The target is glutamyl-tRNA amidotransferase.

Target sequence: MSQIKQTLTDTIKVSMKARELERVKVLRNVQAVIKQIEIDRRTELDDAEVLEILQKQLKQRHESLTIFTENGRDDLATKEQFEIDIINEYMPKQMDDAELAALVSAEIAEQGATSMRDMGSVMGILKSKTAGRADPALISKLVKDALQG

Starting binder sequence: DSLRKILRMLLRKSVGNPVMRDITIGILRILDGDPSDLGNRRILKTLRKRAFRVWVDEKASDNLWVYMRHLARIIDYILDNNPNPDDPPDDDQ

Computed backbone of the complex, before any changes:
Amino acid sequence: MSQIKQTLTDTIKVSMKARELERVKVLRNVQAVIKQIEIDRRTELDDAEVLEILQKQLKQRHESLTIFTENGRDDLATKEQFEIDIINEYMPKQMDDAELAALVSAEIAEQGATSMRDMGSVMGILKSKTAGRADPALISKLVKDALQG
Amino acid sequence: DSLRKILRMLLRKSVGNPVMRDITIGILRILDGDPSDLGNRRILKTLRKRAFRVWVDEKASDNLWVYMRHLARIIDYILDNNPNPDDPPDDDQ
């Protein structure tokens, strides 16, 4: 069982007892997203998979926050920020650039990857190993640079 | 108002996507009527569920995710600011 899924359930109970009902709404929405994806994939998600989903949820909310701000709706942008702050509580400490570069190099060496035809295999493992701790676009750039350069 | 402005922008971007178009038009129509009406509140909740299914669909494009998220947030705002005593708020919204 995912530890993050269990922590969500426990935090909802604590937040309800504390009468933090807006926090409960955010957490239940996150649970609903995870549950729907589990139904669609026909499997239970582990922590790495849950973190990937949370990362996408953060991206959506940051983009929404920008649009609400640009259209003079700071009230709605504040609601997005509130949810962003709550979701960030579940995100692990992010890898710094040196840590990520080392992981990318190690995986390329372990697989014996030499060209772009190896990209998919390298990316698949790295997305799992970094789940929620690194931006997939940056990982992709580092792998591409290493294989081409 | 600013919500109608955002909804009209989303309507223009919904060309070629009938689900997005239907949701956006449905919201606009309810804003032109009585959003506190029980029937209209039920319609908004149905539209929110449709947006949610697209919003969490891993096969949807990144732009569609963002737009469905916007529509869902707007629906939640309308429901929260147009209460009906016979449809009290609950914690699953």

All structures here, and all gains, losses and ties in binding, are computed rather than measured.

The first mutant is p.Val66Tyr/p.Tyr77Val, and computed binding goes down sharply from that of the starting design. Both swaps lie in the binder's helix 4, where Val66 rests against target Glu63, and Tyr77 touches target Leu76 and hydrogen bonds to target Arg73. The mutant yields no reliable model of the complex, so its contacts are unknown. Crowding at position 66 or a lost hydrogen bond at 77 could be responsible, but the pair does not separate these effects. The starting design remains the current lead.

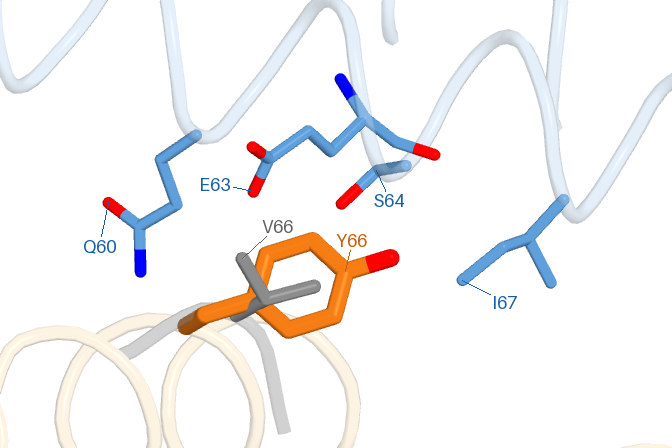
The p.Val66Tyr swap is shown with the old side chain in gray, the new one in orange, and target Gln60, Glu63, Ser64 and Ile67 in blue. Only one of the repeated predictions is pictured each time, with dashes for its possible hydrogen bonds; the text counts only contacts that most of the models share.

The swap p.Arg73Asn is predicted to be very harmful. The binder's own Arg73, in helix 4, lies against target Phe68, Leu76, Lys79 and Glu80 and forms salt bridges with Glu80 and Glu83. The mutant's placement is uncertain, but a short, neutral asparagine probably lacks the reach and charge on which this version of the binder relies.

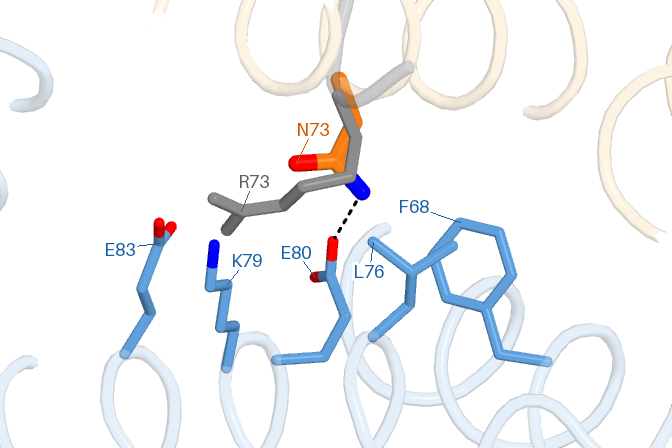
Target Phe68, Leu76, Lys79, Glu80 and Glu83 are drawn around p.Arg73Asn.

With p.Trp55Leu, computed binding goes up. The tryptophan, in the binder's helix 3, presses against target Gln60 and hydrogen bonds to it, whereas leucine only grazes that residue. Elsewhere, binder His70 gains contact with target Phe68. The local losses do not explain the improvement, though removing a bulky ring may let the helices settle more favorably on the target. This mutant becomes the current lead, and Leu55 is carried forward.

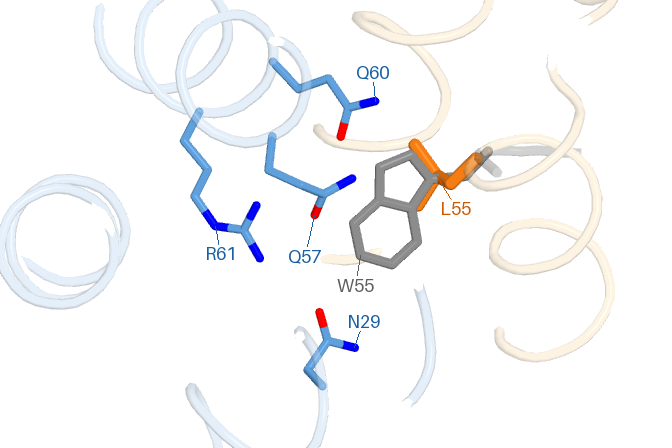
The p.Trp55Leu swap appears with target Asn29, Gln57, Gln60 and Arg61.

Next comes p.Arg69Lys, for which computed binding falls far below that of the current lead. Binder Arg69, in helix 4, contacts target Gln60 and Arg61 and forms salt bridges with target Glu80 and Glu83, despite the like charge on Arg61. No dependable structure emerges for the mutant. Because lysine keeps the positive charge, the result suggests that arginine's length or its broad, hydrogen-bonding guanidinium group also matters.

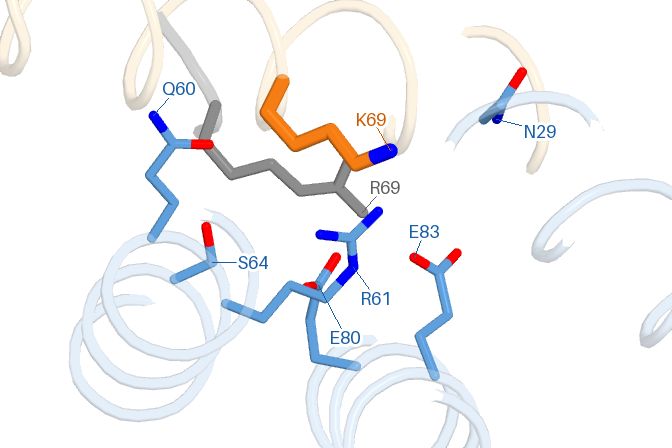
The p.Arg69Lys swap is seen among target Asn29, Gln60, Arg61, Ser64, Glu80 and Glu83.

The double mutant p.Phe52Tyr/p.Ile74Val is predicted to be strongly harmful. In the current lead, Phe52 of helix 3 covers target Ala32, Val33 and Gln36, while Ile74 of helix 4 touches target Phe68. One swap brings a hydroxyl to a largely nonpolar patch, and the other trims a hydrophobic side chain. Either could be costly, but the mutant cannot be placed reliably and neither swap can be singled out.

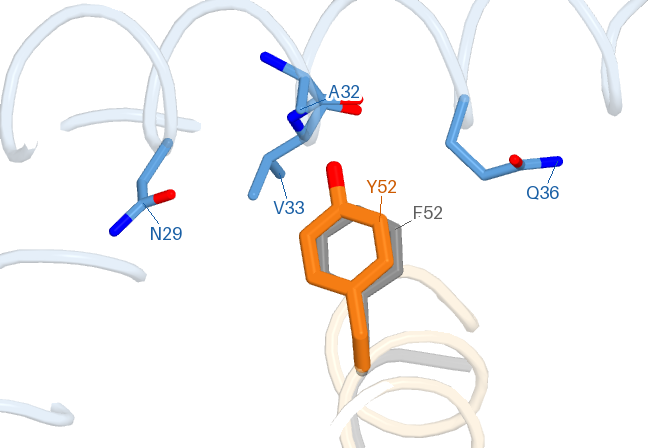
Target Asn29, Ala32, Val33 and Gln36 accompany p.Phe52Tyr.

Computed binding goes down steeply with p.Tyr77Lys, and the arrangement of the complex becomes uncertain. The binder's tyrosine offers a ring to target Leu76 and a hydrogen bond to target Arg73. Lysine has no ring and would put a positive charge near that arginine. Since the earlier mutant containing Val77 also fares poorly, losing tyrosine may matter as much as adding charge.

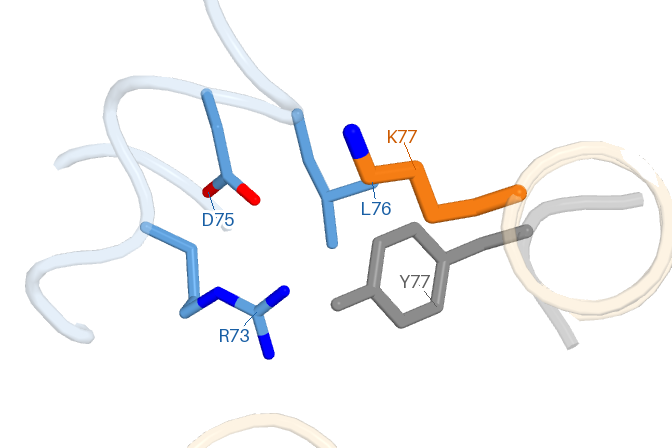
The p.Tyr77Lys swap is drawn beside target Arg73, Asp75 and Leu76.

For p.Arg73Gln, the prediction is a large drop in binding, with no trustworthy bound structure. Glutamine reaches farther than asparagine, yet it too is neutral and cannot form salt bridges with target Glu80 and Glu83. The interface at this stage appears to depend on what the binder's arginine supplies.

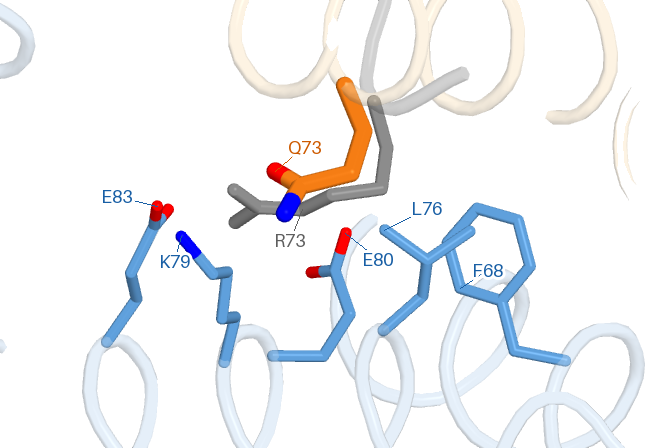
The p.Arg73Gln swap is shown with target Phe68, Leu76, Lys79, Glu80 and Glu83.

The helix 3 mutant p.Arg53Thr/p.Val56Ala sends computed binding far down. Binder Arg53 leans on target Gln36 and pairs with the negative charge of target Asp40, while binder Val56 sits against target Val33 and Gln36. The new contacts cannot be assigned. Threonine gives up the charge and alanine gives up nonpolar surface, so either or both may account for the loss.

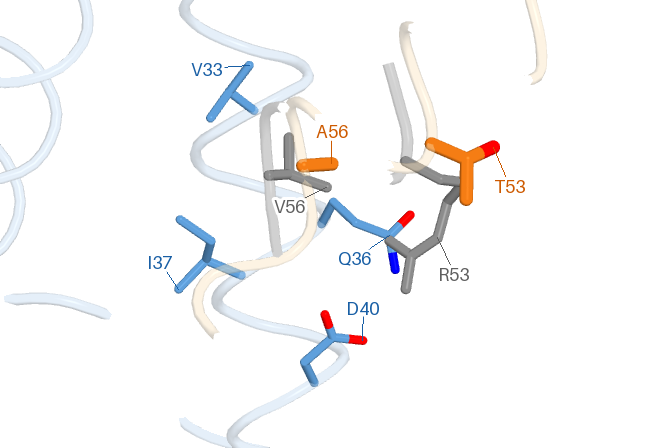
Both swaps of p.Arg53Thr/p.Val56Ala appear with target Val33, Gln36, Ile37 and Asp40.

In the loop between the binder's helices 3 and 4, p.Glu58Phe is predicted to be highly harmful. Glu58 forms a salt bridge with target Arg41, which phenylalanine cannot reproduce. Without a credible model of the mutant complex, this result alone leaves open whether the lost charge or the added bulk is to blame.

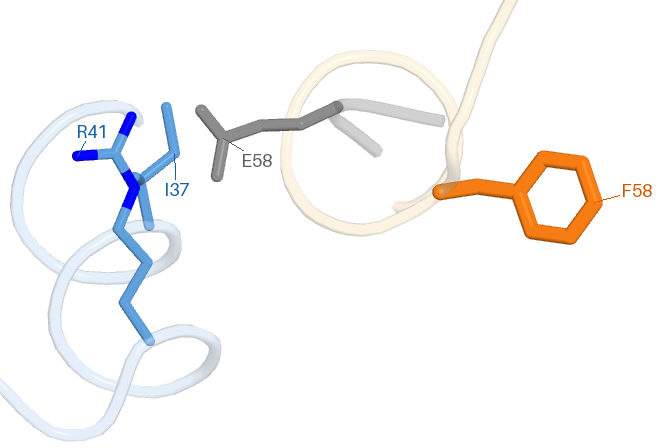
The p.Glu58Phe mutant is overlaid on the earlier design's pose, beside target Ile37 and Arg41.

With p.Arg69Gln, computed binding goes down by a wide margin, and the binder has no well-defined placement. Glutamine can still donate hydrogen bonds, but it is shorter than arginine and uncharged. Polarity alone seems a poor substitute for the salt bridges to target Glu80 and Glu83.

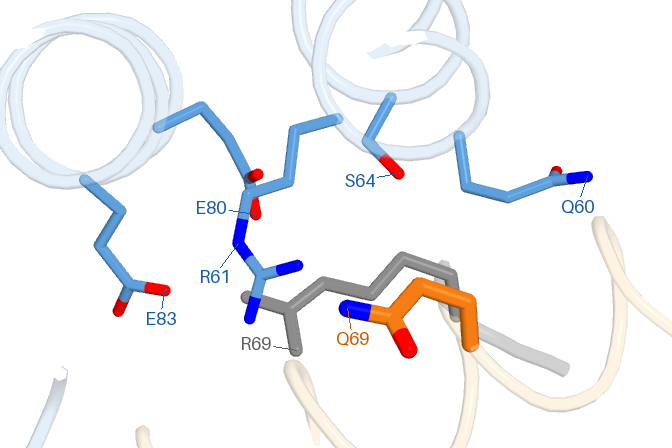
Target Gln60, Arg61, Ser64, Glu80 and Glu83 surround p.Arg69Gln.

At the same position, p.Arg69Leu is predicted to be severely harmful and leaves the bound geometry unresolved. Leucine would remove any repulsion from target Arg61, but it offers nothing to the target's glutamates. Taken with the lysine and glutamine mutants, this suggests that the site favors arginine's combination of charge, reach and shape.

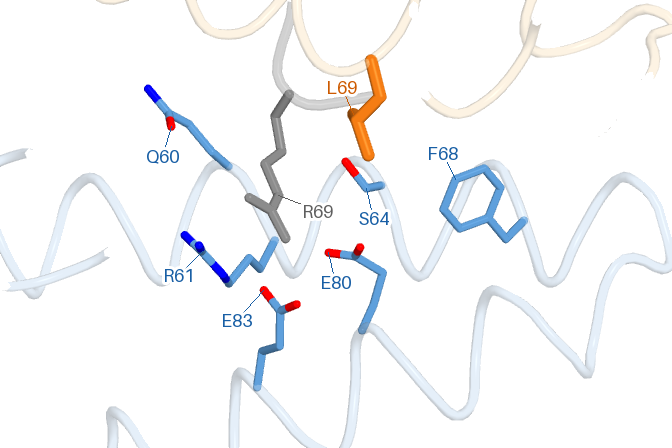
The p.Arg69Leu swap is pictured with target Gln60, Arg61, Ser64, Phe68, Glu80 and Glu83.

The loop swap p.Glu58Ala greatly lowers computed binding, again without a reliable complex. Alanine is too small to crowd its neighbors, which helps in interpreting the phenylalanine mutant. Both remove the negative charge facing target Arg41, so loss of that salt bridge is the simplest shared explanation.

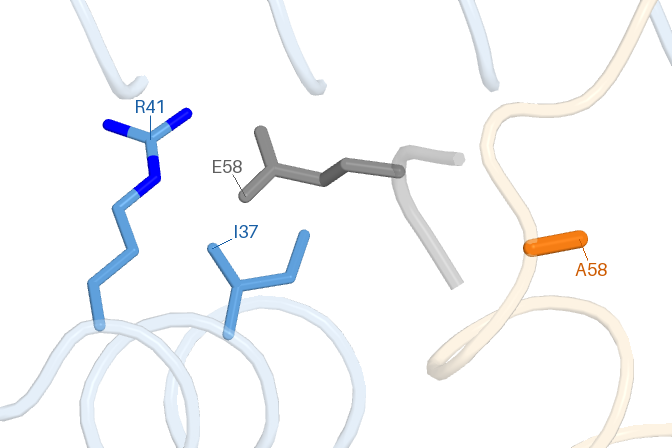
The p.Glu58Ala mutant is superimposed on the earlier design's pose, with target Ile37 and Arg41.

The mutant p.Phe52Met is predicted to be very harmful, and its contacts cannot be read with confidence. Methionine is hydrophobic, but it is flexible and lacks the flat face that binder Phe52 presents to target Ala32, Val33 and Gln36. The patch may prefer a rigid, nonpolar ring, a reading that also fits the double mutant containing Tyr52.

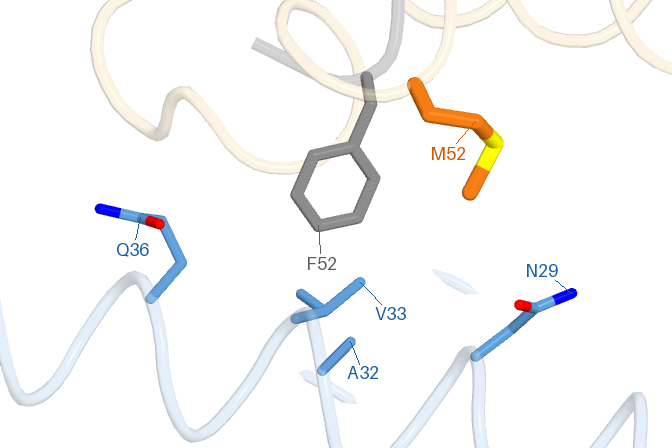
The p.Phe52Met swap is displayed against target Asn29, Ala32, Val33 and Gln36.

With p.His70Val, computed binding goes up sharply. Binder His70, in helix 4, touches target Ser64, Ile67 and Phe68 and hydrogen bonds to the serine. Valine loses that bond but keeps the same neighbors, and binder Arg69 now also reaches target Ser64. A compact, nonpolar side chain probably suits the hydrophobic surface of Ile67 and Phe68 better than a polar ring, which must shed water to be buried. The current lead now carries Leu55 and Val70.

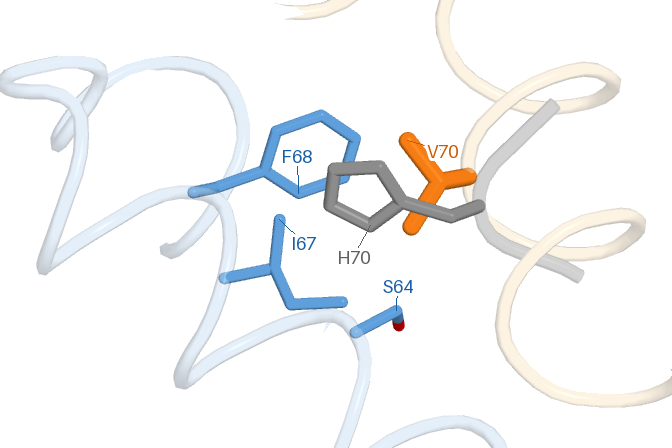
Target Ser64, Ile67 and Phe68 are shown around p.His70Val.

On this background, p.Thr46Ser/p.Arg73Gln is predicted to be harmless, leaving binding about the same. Binder position 46, in helix 3, makes no persistent target contact with either side chain. Gln73 still touches target Phe68 and Glu80 and hydrogen bonds to Glu80, but the salt bridges and the contacts with target Leu76 and Lys79 disappear. Binder Ile74 also loses touch with target Phe68.

The same glutamine swap is very costly in the earlier background. Val70 may anchor the interface well enough to make binder Arg73 dispensable, although a contribution from Ser46 cannot be excluded. Neither swap is kept.

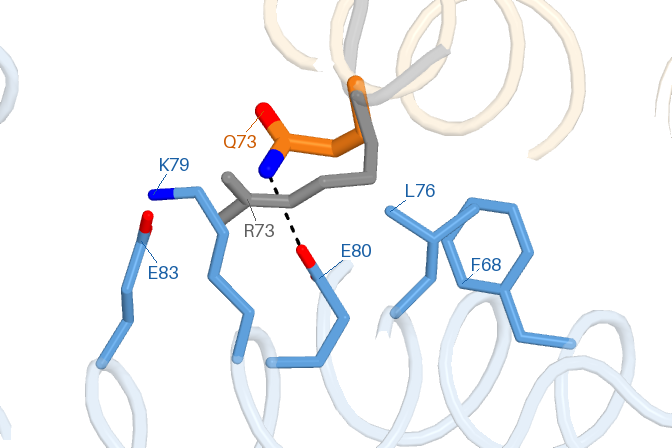
The p.Arg73Gln swap is viewed alongside target Phe68, Leu76, Lys79, Glu80 and Glu83.

The helix 4 mutant p.Trp65Gln/p.Ala72Tyr is predicted to be helpful. Binder Trp65 lies against target Lys56 and Gln60, whereas Gln65 hydrogen bonds to Lys56. Binder Ala72 has no lasting target contact, but the longer Tyr72 reaches target Asn29 with a hydrogen bond. Elsewhere, binder Leu55 gains a backbone hydrogen bond with target Gln60, and binder Asp62 and Asp80 gain salt bridges to target Lys56 and Lys25, respectively. Binder Arg69 loses its contact with target Ser64.

The added polar interactions plausibly suit this lysine- and amide-rich part of the target, though neither swap can take the credit alone. Both are kept.

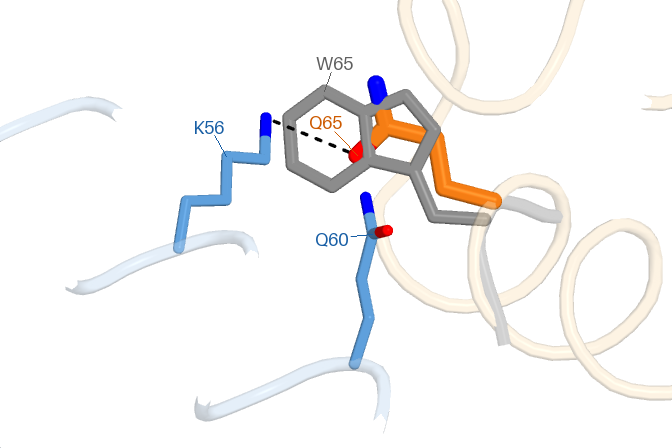
The p.Trp65Gln swap is drawn next to target Lys56 and Gln60.

This mutant, p.Trp55Leu/p.Trp65Gln/p.His70Val/p.Ala72Tyr relative to the start, is the best design overall, with computed binding far above that of the starting binder.

Final binder sequence: DSLRKILRMLLRKSVGNPVMRDITIGILRILDGDPSDLGNRRILKTLRKRAFRVLVDEKASDNLQVYMRVLYRIIDYILDNNPNPDDPPDDDQ

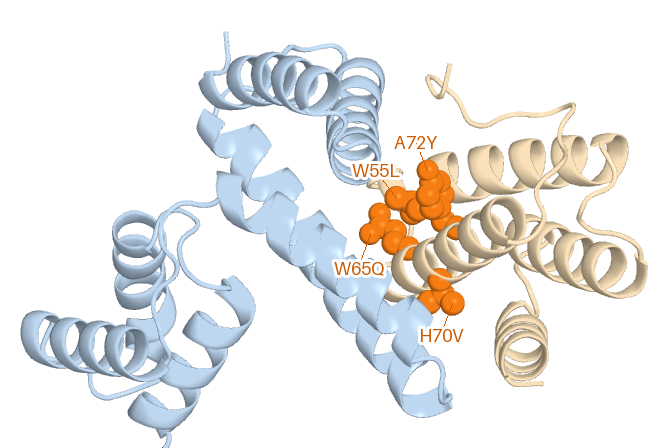
The whole final complex is shown with the target in pale blue, the binder in pale orange, and the side chains that differ from the start as orange spheres.

Against this target, the predictions favor a binder that covers the nonpolar patches and matches the charges around them. On helix 3, that means the ring of Phe52 over target Ala32 and Val33. Val56 near target Val33 and Arg53 opposite target Asp40 also appear worth keeping, though they are tested only together. The loop favors an acidic residue at 58 facing target Arg41.

On helix 4, the predictions favor arginine at 69 for target Glu80 and Glu83, a compact hydrophobic residue at 70 for target Ile67 and Phe68, and tyrosine at 77 for target Arg73 and Leu76. Arginine is the safer choice at binder position 73, since glutamine is tolerated only alongside Val70 and Ser46. Near target Gln60, leucine at 55 is preferred to tryptophan, and Gln65 with Tyr72 is a favorable pair for hydrogen bonding to target Lys56 and Asn29.

The changes to avoid are removing the charge at binder position 58, giving up the aromatic ring at 52 or 77, and replacing Arg69, even with a residue as similar as lysine.